The target is a Cupin 2 conserved barrel domain-containing protein from unclassified Chloroflexota.

Target sequence: MPGLMKKNLDAPDETMSYPDGSRAQMLALGESFVARSTLLPGWSWDTQVRRYGGGPSCPMTHREYVVSGRIRYVFDDGSEAEAQPGDHLLIPPGHRGAVIGGEPCVLLDW

Starting antibody Fv, numbered sequentially along each chain: VH: EVQLVQSGAEVKKPGESLRISCKGSGYEFTTGSITWVRQMPGKGLEWMGRISTKSSNTNYSPSFQGHVTISADKSISTAYLQWSSLKASDTAMYYCARIFWFFFTGLDYWGQGTLVTVSS VL: DIQMTQSPSSLSASVGDRVTITCRASQSINYNLNWYQQKPGKAPKLLIYADKYRESGVPSRFSGSGSGTDFTLTISSLQPEDFATYYCQQGYYFLSFTFGQGTKVEIK

Predicted starting complex, target first:
Amino acid sequence: MPGLMKKNLDAPDETMSYPDGSRAQMLALGESFVARSTLLPGWSWDTQVRRYGGGPSCPMTHREYVVSGRIRYVFDDGSEAEAQPGDHLLIPPGHRGAVIGGEPCVLLDW
Amino acid sequence: EVQLVQSGAEVKKPGESLRISCKGSGYEFTTGSITWVRQMPGKGLEWMGRISTKSSNTNYSPSFQGHVTISADKSISTAYLQWSSLKASDTAMYYCARIFWFFFTGLDYWGQGTLVTVSS
Amino acid sequence: DIQMTQSPSSLSASVGDRVTITCRASQSINYNLNWYQQKPGKAPKLLIYADKYRESGVPSRFSGSGSGTDFTLTISSLQPEDFATYYCQQGYYFLSFTFGQGTKVEIK
């Protein structure tokens, strides 16, 4: 296959693990990437990132799709939003996430 | 406490091989990447390449592709930088550094450096 | 292929001066720009990550700003211990990394 590059997130180039067992699996394909985050119930920025030196809120812009589960975002300006499966998000800098409910939240980011 | 400890200084001749090491401790070694950075005497920092410590996948800067080999042995939490044939222009300080795993930080922990001197 | 152009290459300033170092990327790199301080004989030290966030233990006189292609490191009141070389660096995730050429700050 000329020019085809194929990788699978079940065999990621990188896996990032959170203390609670949540994780992000990442692939690089040329100059592009994709990540799948599996965030366990109880996961939050404050408990899993801020406590370990990640700062008070996420400074990144996220292009994100919610595969399963639910997540709540609180922004630096005090606004909030919830996301559910099928939501496609452009998340501005200055956000803190928290998984909602008893099910893992699975996200794709690119 | 996260630490990256590098092997000691090396004095070599052109044409010789060399492997230097970077041992990580104080964190789960397979949760990120190790990158190598060259600093020639009196010059700035140059990214050489990285290795995923879990998968062993590598990416090289175009300037270093084919000139060095980056590898890792996760059973002993160690990454390596290797030359098959050193040149005098390889004289430099070499640093290893950890890639932070939350998408938004830089190289947060650095080794102490390994000075490599290649002279005829 | 992202190139980082840092300026100035060197500067001299007095204790108490406001110092500004700029870094220009060849394409937009929002929230992927880091700043490092390197003192002679030492490994670099992360100062600022994700454009503007100070690493733990970094004094508040250091700040990062900018977005897109233009980024700035500011030292609001230069101290004697701030004599060092400063580097910007892009690292779009783990795909590739590029350093600026460095800015040497000398205290008068």

All structures and binding effects here are model predictions, so experiments might show something different.

## Mutant 1: VH 52, 55 and 104

Do VH p.Ser52Tyr, p.Ser55Lys and p.Phe104Leu together make a stronger binder than the starting design, or a weaker one? A weaker one, in the prediction. Originally, VH Ser52 grazes target Glu14, VH Ser55 has no steady partner and VH Phe104 rests on target Met60. The mutant cannot be placed reliably, so contacts offer no explanation.

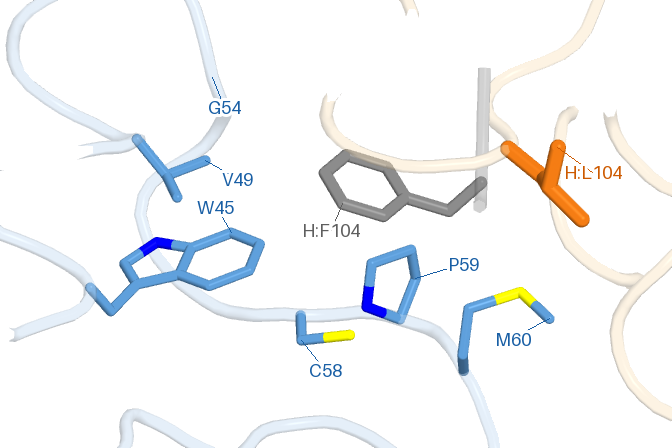
VH p.Phe104Leu near target Cys58, Pro59 and Met60, with the old side chain gray, the new one orange and target residues blue. Here and below, any dashes link polar atoms that lie close in one sampled model; the text counts only contacts that most of the models share.

## Mutant 2: VH 52 and 102, VL 92

Are VH p.Ser52Lys, VH p.Phe102Ser and VL p.Tyr92Phe tolerated without loss of affinity? No, predicted affinity falls. VH Phe102 normally lies against target Tyr18 and Val49, and VL Tyr92 against target Phe33. Serine may leave a hydrophobic gap, but this pose is also too uncertain to tell.

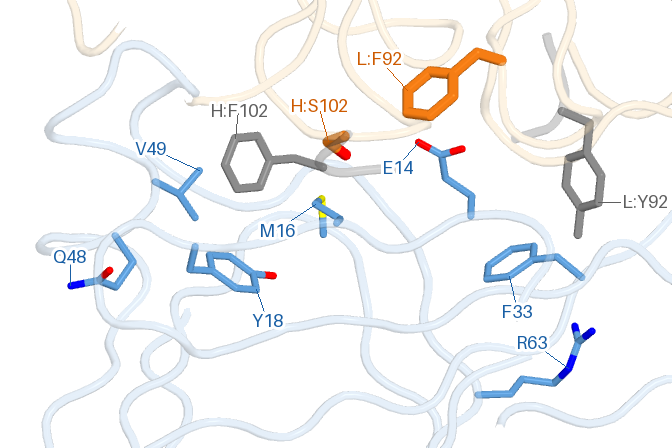
VH p.Phe102Ser and VL p.Tyr92Phe with target Tyr18, Phe33 and Val49.

## Mutant 3: VH 103 and VL 95

Does VH p.Phe103Leu with VL p.Leu95Ala count as a gain-of-binding mutant? No, it is expected to lose binding. The original side chains only brush target Met60 and Ala28, respectively. With no dependable pose for the smaller replacements, the cause stays open.

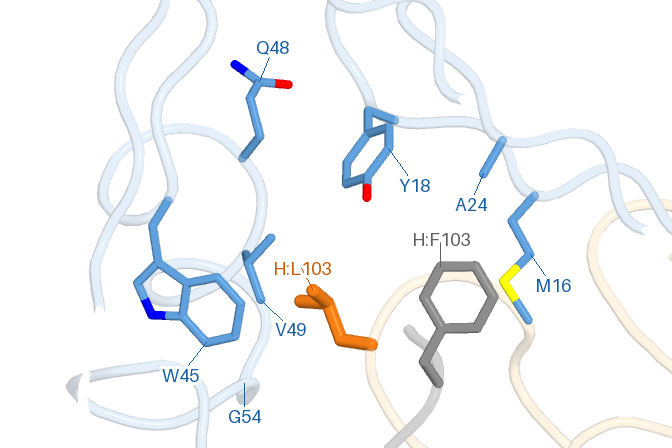
VH p.Phe103Leu, laid onto the earlier design's pose, near target Met16, Tyr18 and Trp45.

## Mutant 4: VH 52 and VL 53

If we make VH p.Ser52Asn and VL p.Tyr53Trp, does binding suffer? No, predicted binding improves, and this becomes the best design so far.

In CDR-H2, asparagine's amide reaches farther than serine's hydroxyl, hydrogen bonding to target Glu14 and the Thr15 backbone. In CDR-L2, tryptophan keeps tyrosine's contact with target Pro59, bonds to its backbone and also covers Pro93. Flat rings suit proline surfaces, but either substitution could be responsible, especially as the whole pose shifts.

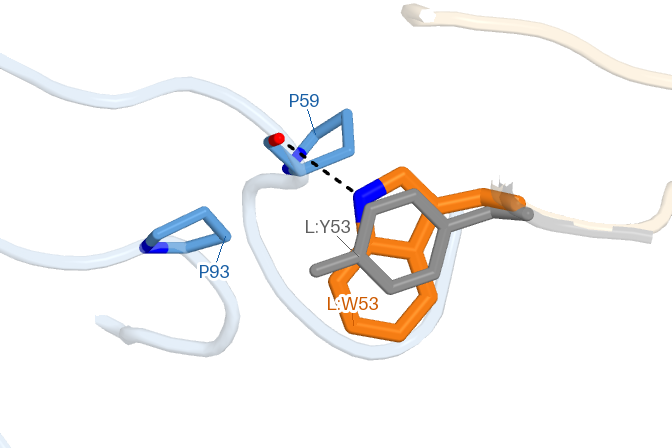
VL p.Tyr53Trp beside target Pro59 and Pro93, with the old binder laid onto the new pose.

## Mutant 5: VL 31

What happens to binding if we add VL p.Tyr31Asp? The model says it improves, so we keep it. The CDR-L1 tyrosine leaned on target Thr61, whereas aspartate only skims Met60 and Thr61. Meanwhile, VH Trp101 gains a hydrogen bond to target Tyr18 and contact with Cys58. Removing the ring may let CDR-H3 settle better.

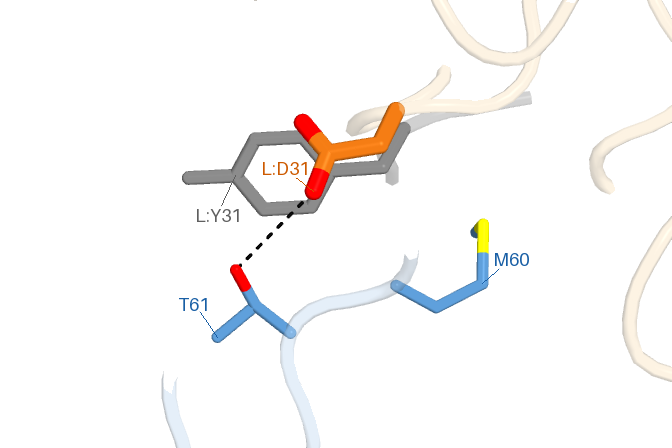
VL p.Tyr31Asp beside target Met60 and Thr61.

## Mutant 6: VL 94

Is VL p.Phe94Leu a stronger or a weaker binder than the best design so far? It is predicted to be weaker. This CDR-L3 phenylalanine spans target Asp13, Glu14, Met26 and Leu27, while leucine holds only Met26. Covering these strands seems to take a broad ring.

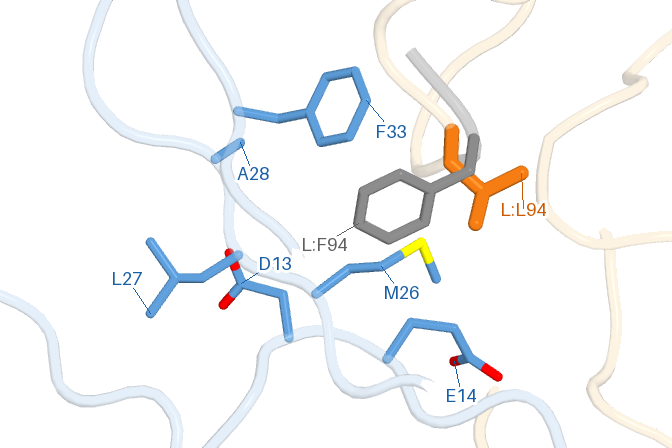
VL p.Phe94Leu with target Asp13, Glu14, Met26 and Leu27.

## Mutant 7: VH 31 and 33

Can CDR-H1 take VH p.Thr31Tyr and p.Ser33Phe without losing affinity? Yes, computed affinity even rises, and both carry forward.

VH Thr31 hardly reached the target, and VH Ser33 had no consistent contact. Tyrosine now nestles among target Met16, Tyr18, Pro19, Gln48 and Tyr52, hydrogen bonding to the Gln48 backbone, while phenylalanine lies on Glu14 and Met16. Together they probably fill unused space.

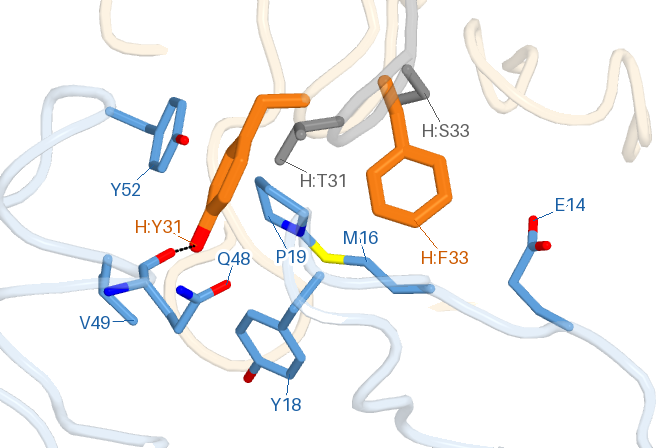
VH p.Thr31Tyr and p.Ser33Phe with target Glu14, Met16, Tyr18, Pro19, Gln48 and Tyr52.

## Mutant 8: VH 52 and 57

Should VH p.Asn52Met with p.Asn57Lys be considered a gain-of-binding mutant? No, it loses a great deal of predicted binding. Both asparagines hydrogen bonded to target Glu14. Methionine merely rests there and drops the bond to the Thr15 backbone. Lysine forms a salt bridge with Glu14, which seems a poor trade for the two compact amides.

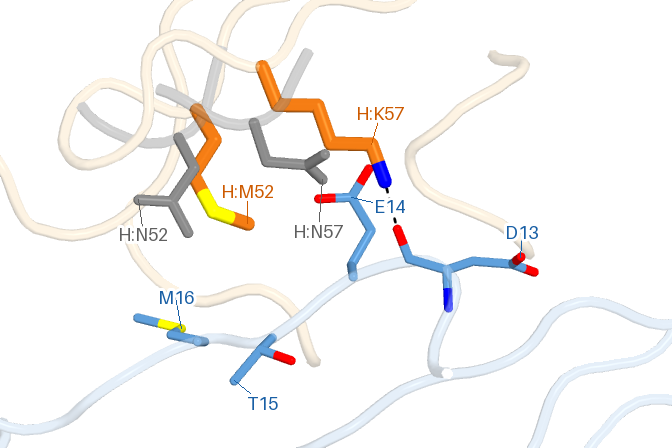
VH p.Asn52Met and p.Asn57Lys along target Asp13, Glu14 and Thr15.

## Mutant 9: VH 31, 100 and 102

Would VH p.Tyr31Arg, p.Phe100Tyr and p.Phe102Trp hurt binding? Yes, according to the model. Arginine reaches target Ser17 and Tyr18 but abandons most of tyrosine's patch. VH Tyr100 gives up phenylalanine's seat on target Val49, Gly53 and Gly54. VH Trp102 spreads farther than its predecessor and bonds to target Tyr18, but VH Trp101 loses its own bond there.

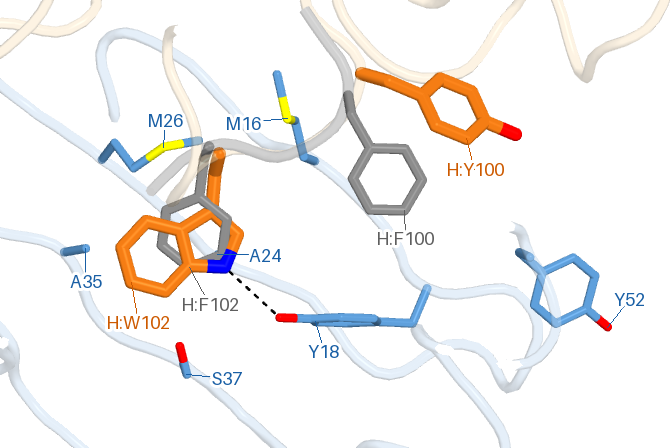
VH p.Phe100Tyr and p.Phe102Trp with target Met16, Tyr18, Met26 and Tyr52.

## Mutant 10: VH 100 and 104

How does binding respond to VH p.Phe100Asp and p.Phe104Trp? It weakens in the prediction. Tryptophan extends from target Pro59 to Trp45, Cys58 and Met60, but aspartate finds no lasting partner. The largely nonpolar Val49-to-Gly54 patch that phenylalanine covered offers little to a carboxylate, which may outweigh the added contact.

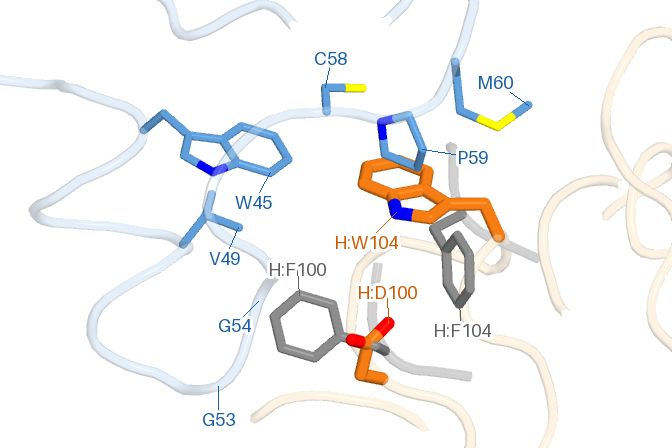
VH p.Phe100Asp and p.Phe104Trp with target Trp45, Val49, Gly53, Gly54 and Pro59.

## Mutant 11: VH 103 and VL 92

Is the mutant with VH p.Phe103Leu and VL p.Tyr92Arg stronger or weaker than the best design so far? Weaker, the model suggests. Leucine keeps target His62 but swaps Asp109 for Phe33. Arginine trades tyrosine's packing on target Phe33 for a hydrogen bond to the Glu31 backbone, which VL Gln27 loses. Either missing ring could matter.

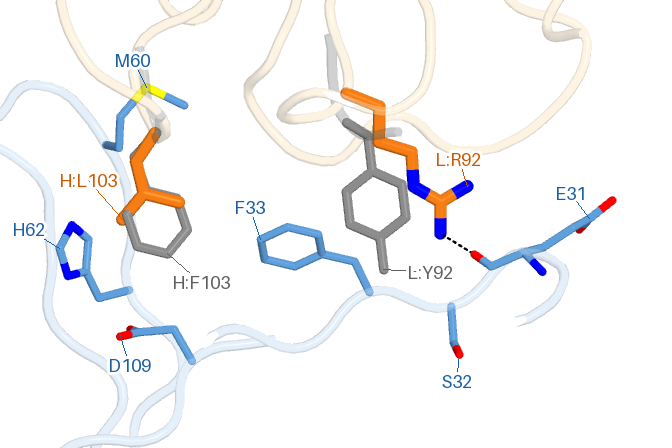
VH p.Phe103Leu and VL p.Tyr92Arg with target Glu31, Phe33, His62 and Asp109.

## Mutant 12: VH 101

Is VH p.Trp101Phe tolerated? No, computed affinity drops. Phenylalanine stays on target Met16 and Tyr18 but no longer reaches Trp45 or Cys58. Lacking the indole NH, it also loses the hydrogen bond to Tyr18. Both size and donor probably count.

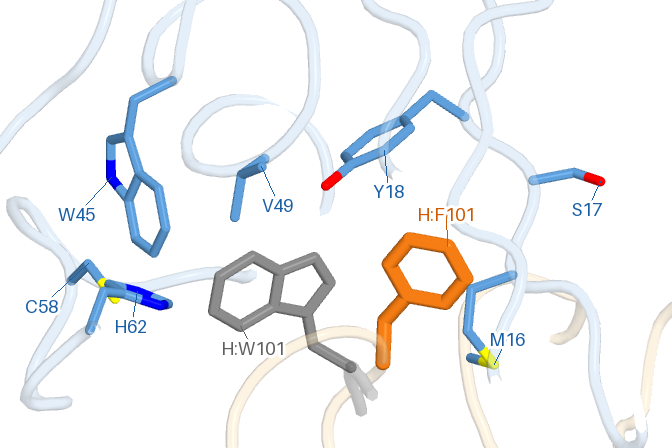
VH p.Trp101Phe among target Met16, Tyr18, Trp45 and Cys58.

## Mutant 13: VH 31

Does VH p.Tyr31Gln gain binding? No, it is predicted to lose some. Glutamine only grazes the patch around target Pro19 and Gln48, missing tyrosine's backbone hydrogen bond and its contact with target Tyr52. This lone substitution shows that the tyrosine contributes, probably through both ring and hydroxyl.

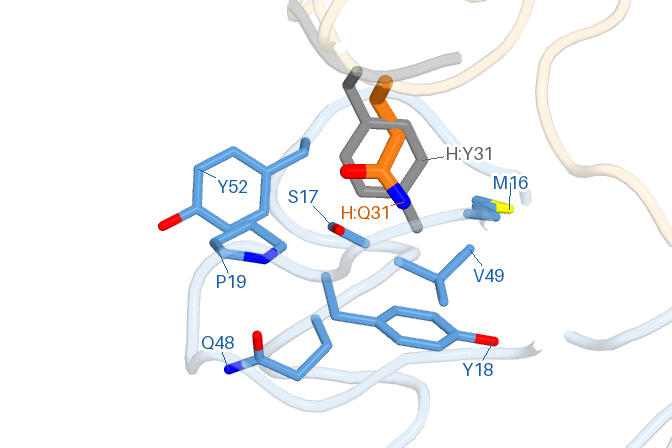
VH p.Tyr31Gln with target Met16, Pro19, Gln48 and Tyr52.

## Mutant 14: VH 52, 102 and 103

With VH p.Asn52Lys, p.Phe102Leu and p.Phe103Tyr, does binding suffer? Yes, modelled binding suffers badly. Lysine forms a salt bridge with target Glu14, but nearby VH Asn57 loses its bond to the target Asp13 backbone. Leucine lets go of target Ala24, and tyrosine leaves His62 and Asp109 for Trp45, Cys58 and Met60. The blame cannot be apportioned.

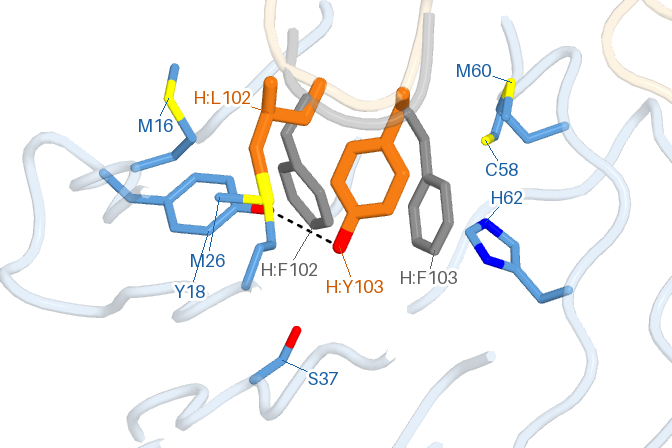
VH p.Phe102Leu and p.Phe103Tyr with target Met16, Met26, Cys58, Met60 and His62.

## Mutant 15: VH 31, 50 and 102

What happens if we go with VH p.Tyr31Asp, p.Arg50Met and p.Phe102Leu? Predicted binding gets weaker. Aspartate retains only a faint touch on target Tyr52, and neutral methionine cannot maintain arginine's salt bridge with target Glu14. Leucine still holds target Met16 and Met26, so the first two losses look the likelier causes.

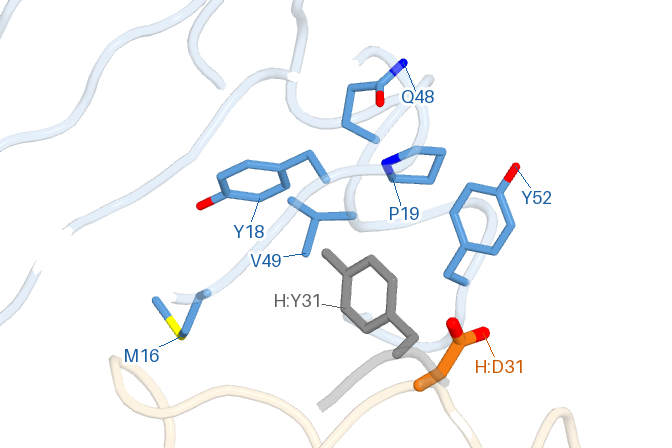
VH p.Tyr31Asp near target Pro19, Gln48 and Tyr52.

## Mutant 16: VH 28 and 55, VL 32

Do VH p.Glu28Asp, VH p.Ser55Asn and VL p.Asn32Tyr make a stronger or a weaker binder? A stronger one, by prediction, and all three stay.

The shorter VH Asp28 loosens contact with target Tyr52. VH Asn55, however, bonds to the target Thr15 backbone, where serine had no steady contact. VL Tyr32 packs against target Phe33 and Met60, where asparagine barely reached Met60. These additions plausibly share the credit.

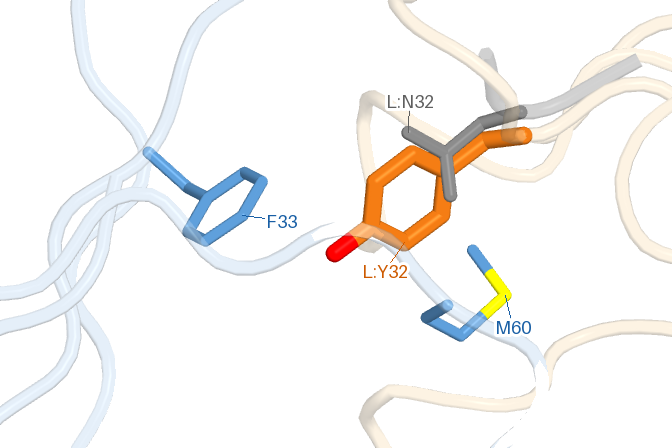
VL p.Asn32Tyr beside target Phe33 and Met60.

## What this target wants

Mutant 16 is the best design overall, with a confidently modelled interface and far better predicted binding than the start.

Its sequence: VH: EVQLVQSGAEVKKPGESLRISCKGSGYDFTYGFITWVRQMPGKGLEWMGRINTKNSNTNYSPSFQGHVTISADKSISTAYLQWSSLKASDTAMYYCARIFWFFFTGLDYWGQGTLVTVSS VL: DIQMTQSPSSLSASVGDRVTITCRASQSINDYLNWYQQKPGKAPKLLIYADKWRESGVPSRFSGSGSGTDFTLTISSLQPEDFATYYCQQGYYFLSFTFGQGTKVEIK

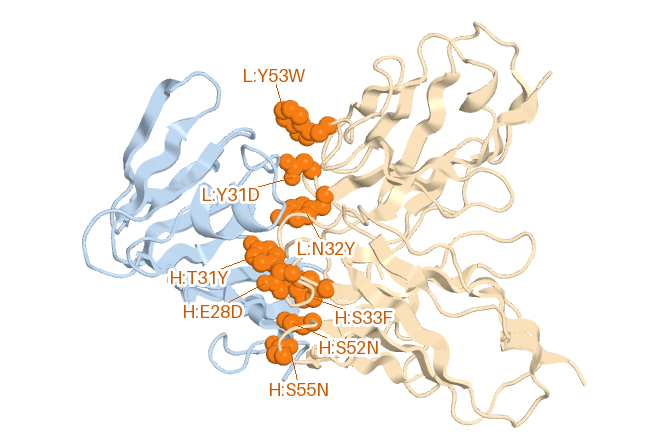
The whole final complex, with the target pale blue, the binder pale orange and side chains that differ from the start as orange spheres.

Along target Asp13 to Thr15, the predictions favor compact hydrogen bonders: asparagines at VH 52, 55 and 57, with VH Arg50 supplying a salt bridge to target Glu14.

Elsewhere they mostly favor rings. Single substitutions support VH Tyr31 by target Pro19 and Gln48, VH Trp101 by target Tyr18 and Trp45, and VL Phe94 across target Asp13, Glu14 and Met26. Evidence from combined substitutions supports phenylalanines at VH 33, 100 and 102 to 104, VL Trp53 on target Pro59 and Pro93, and VL Tyr32 and Tyr92 on target Phe33. VL 31 is the exception, preferring a small aspartate, which ends up hydrogen bonded to target Thr61.

The predictions argue against shrinking the rings at VH 31, VH 101 and VL 94, putting charge at VH 31 or 100, and replacing the CDR-H2 asparagines with long side chains, even ones that make a salt bridge.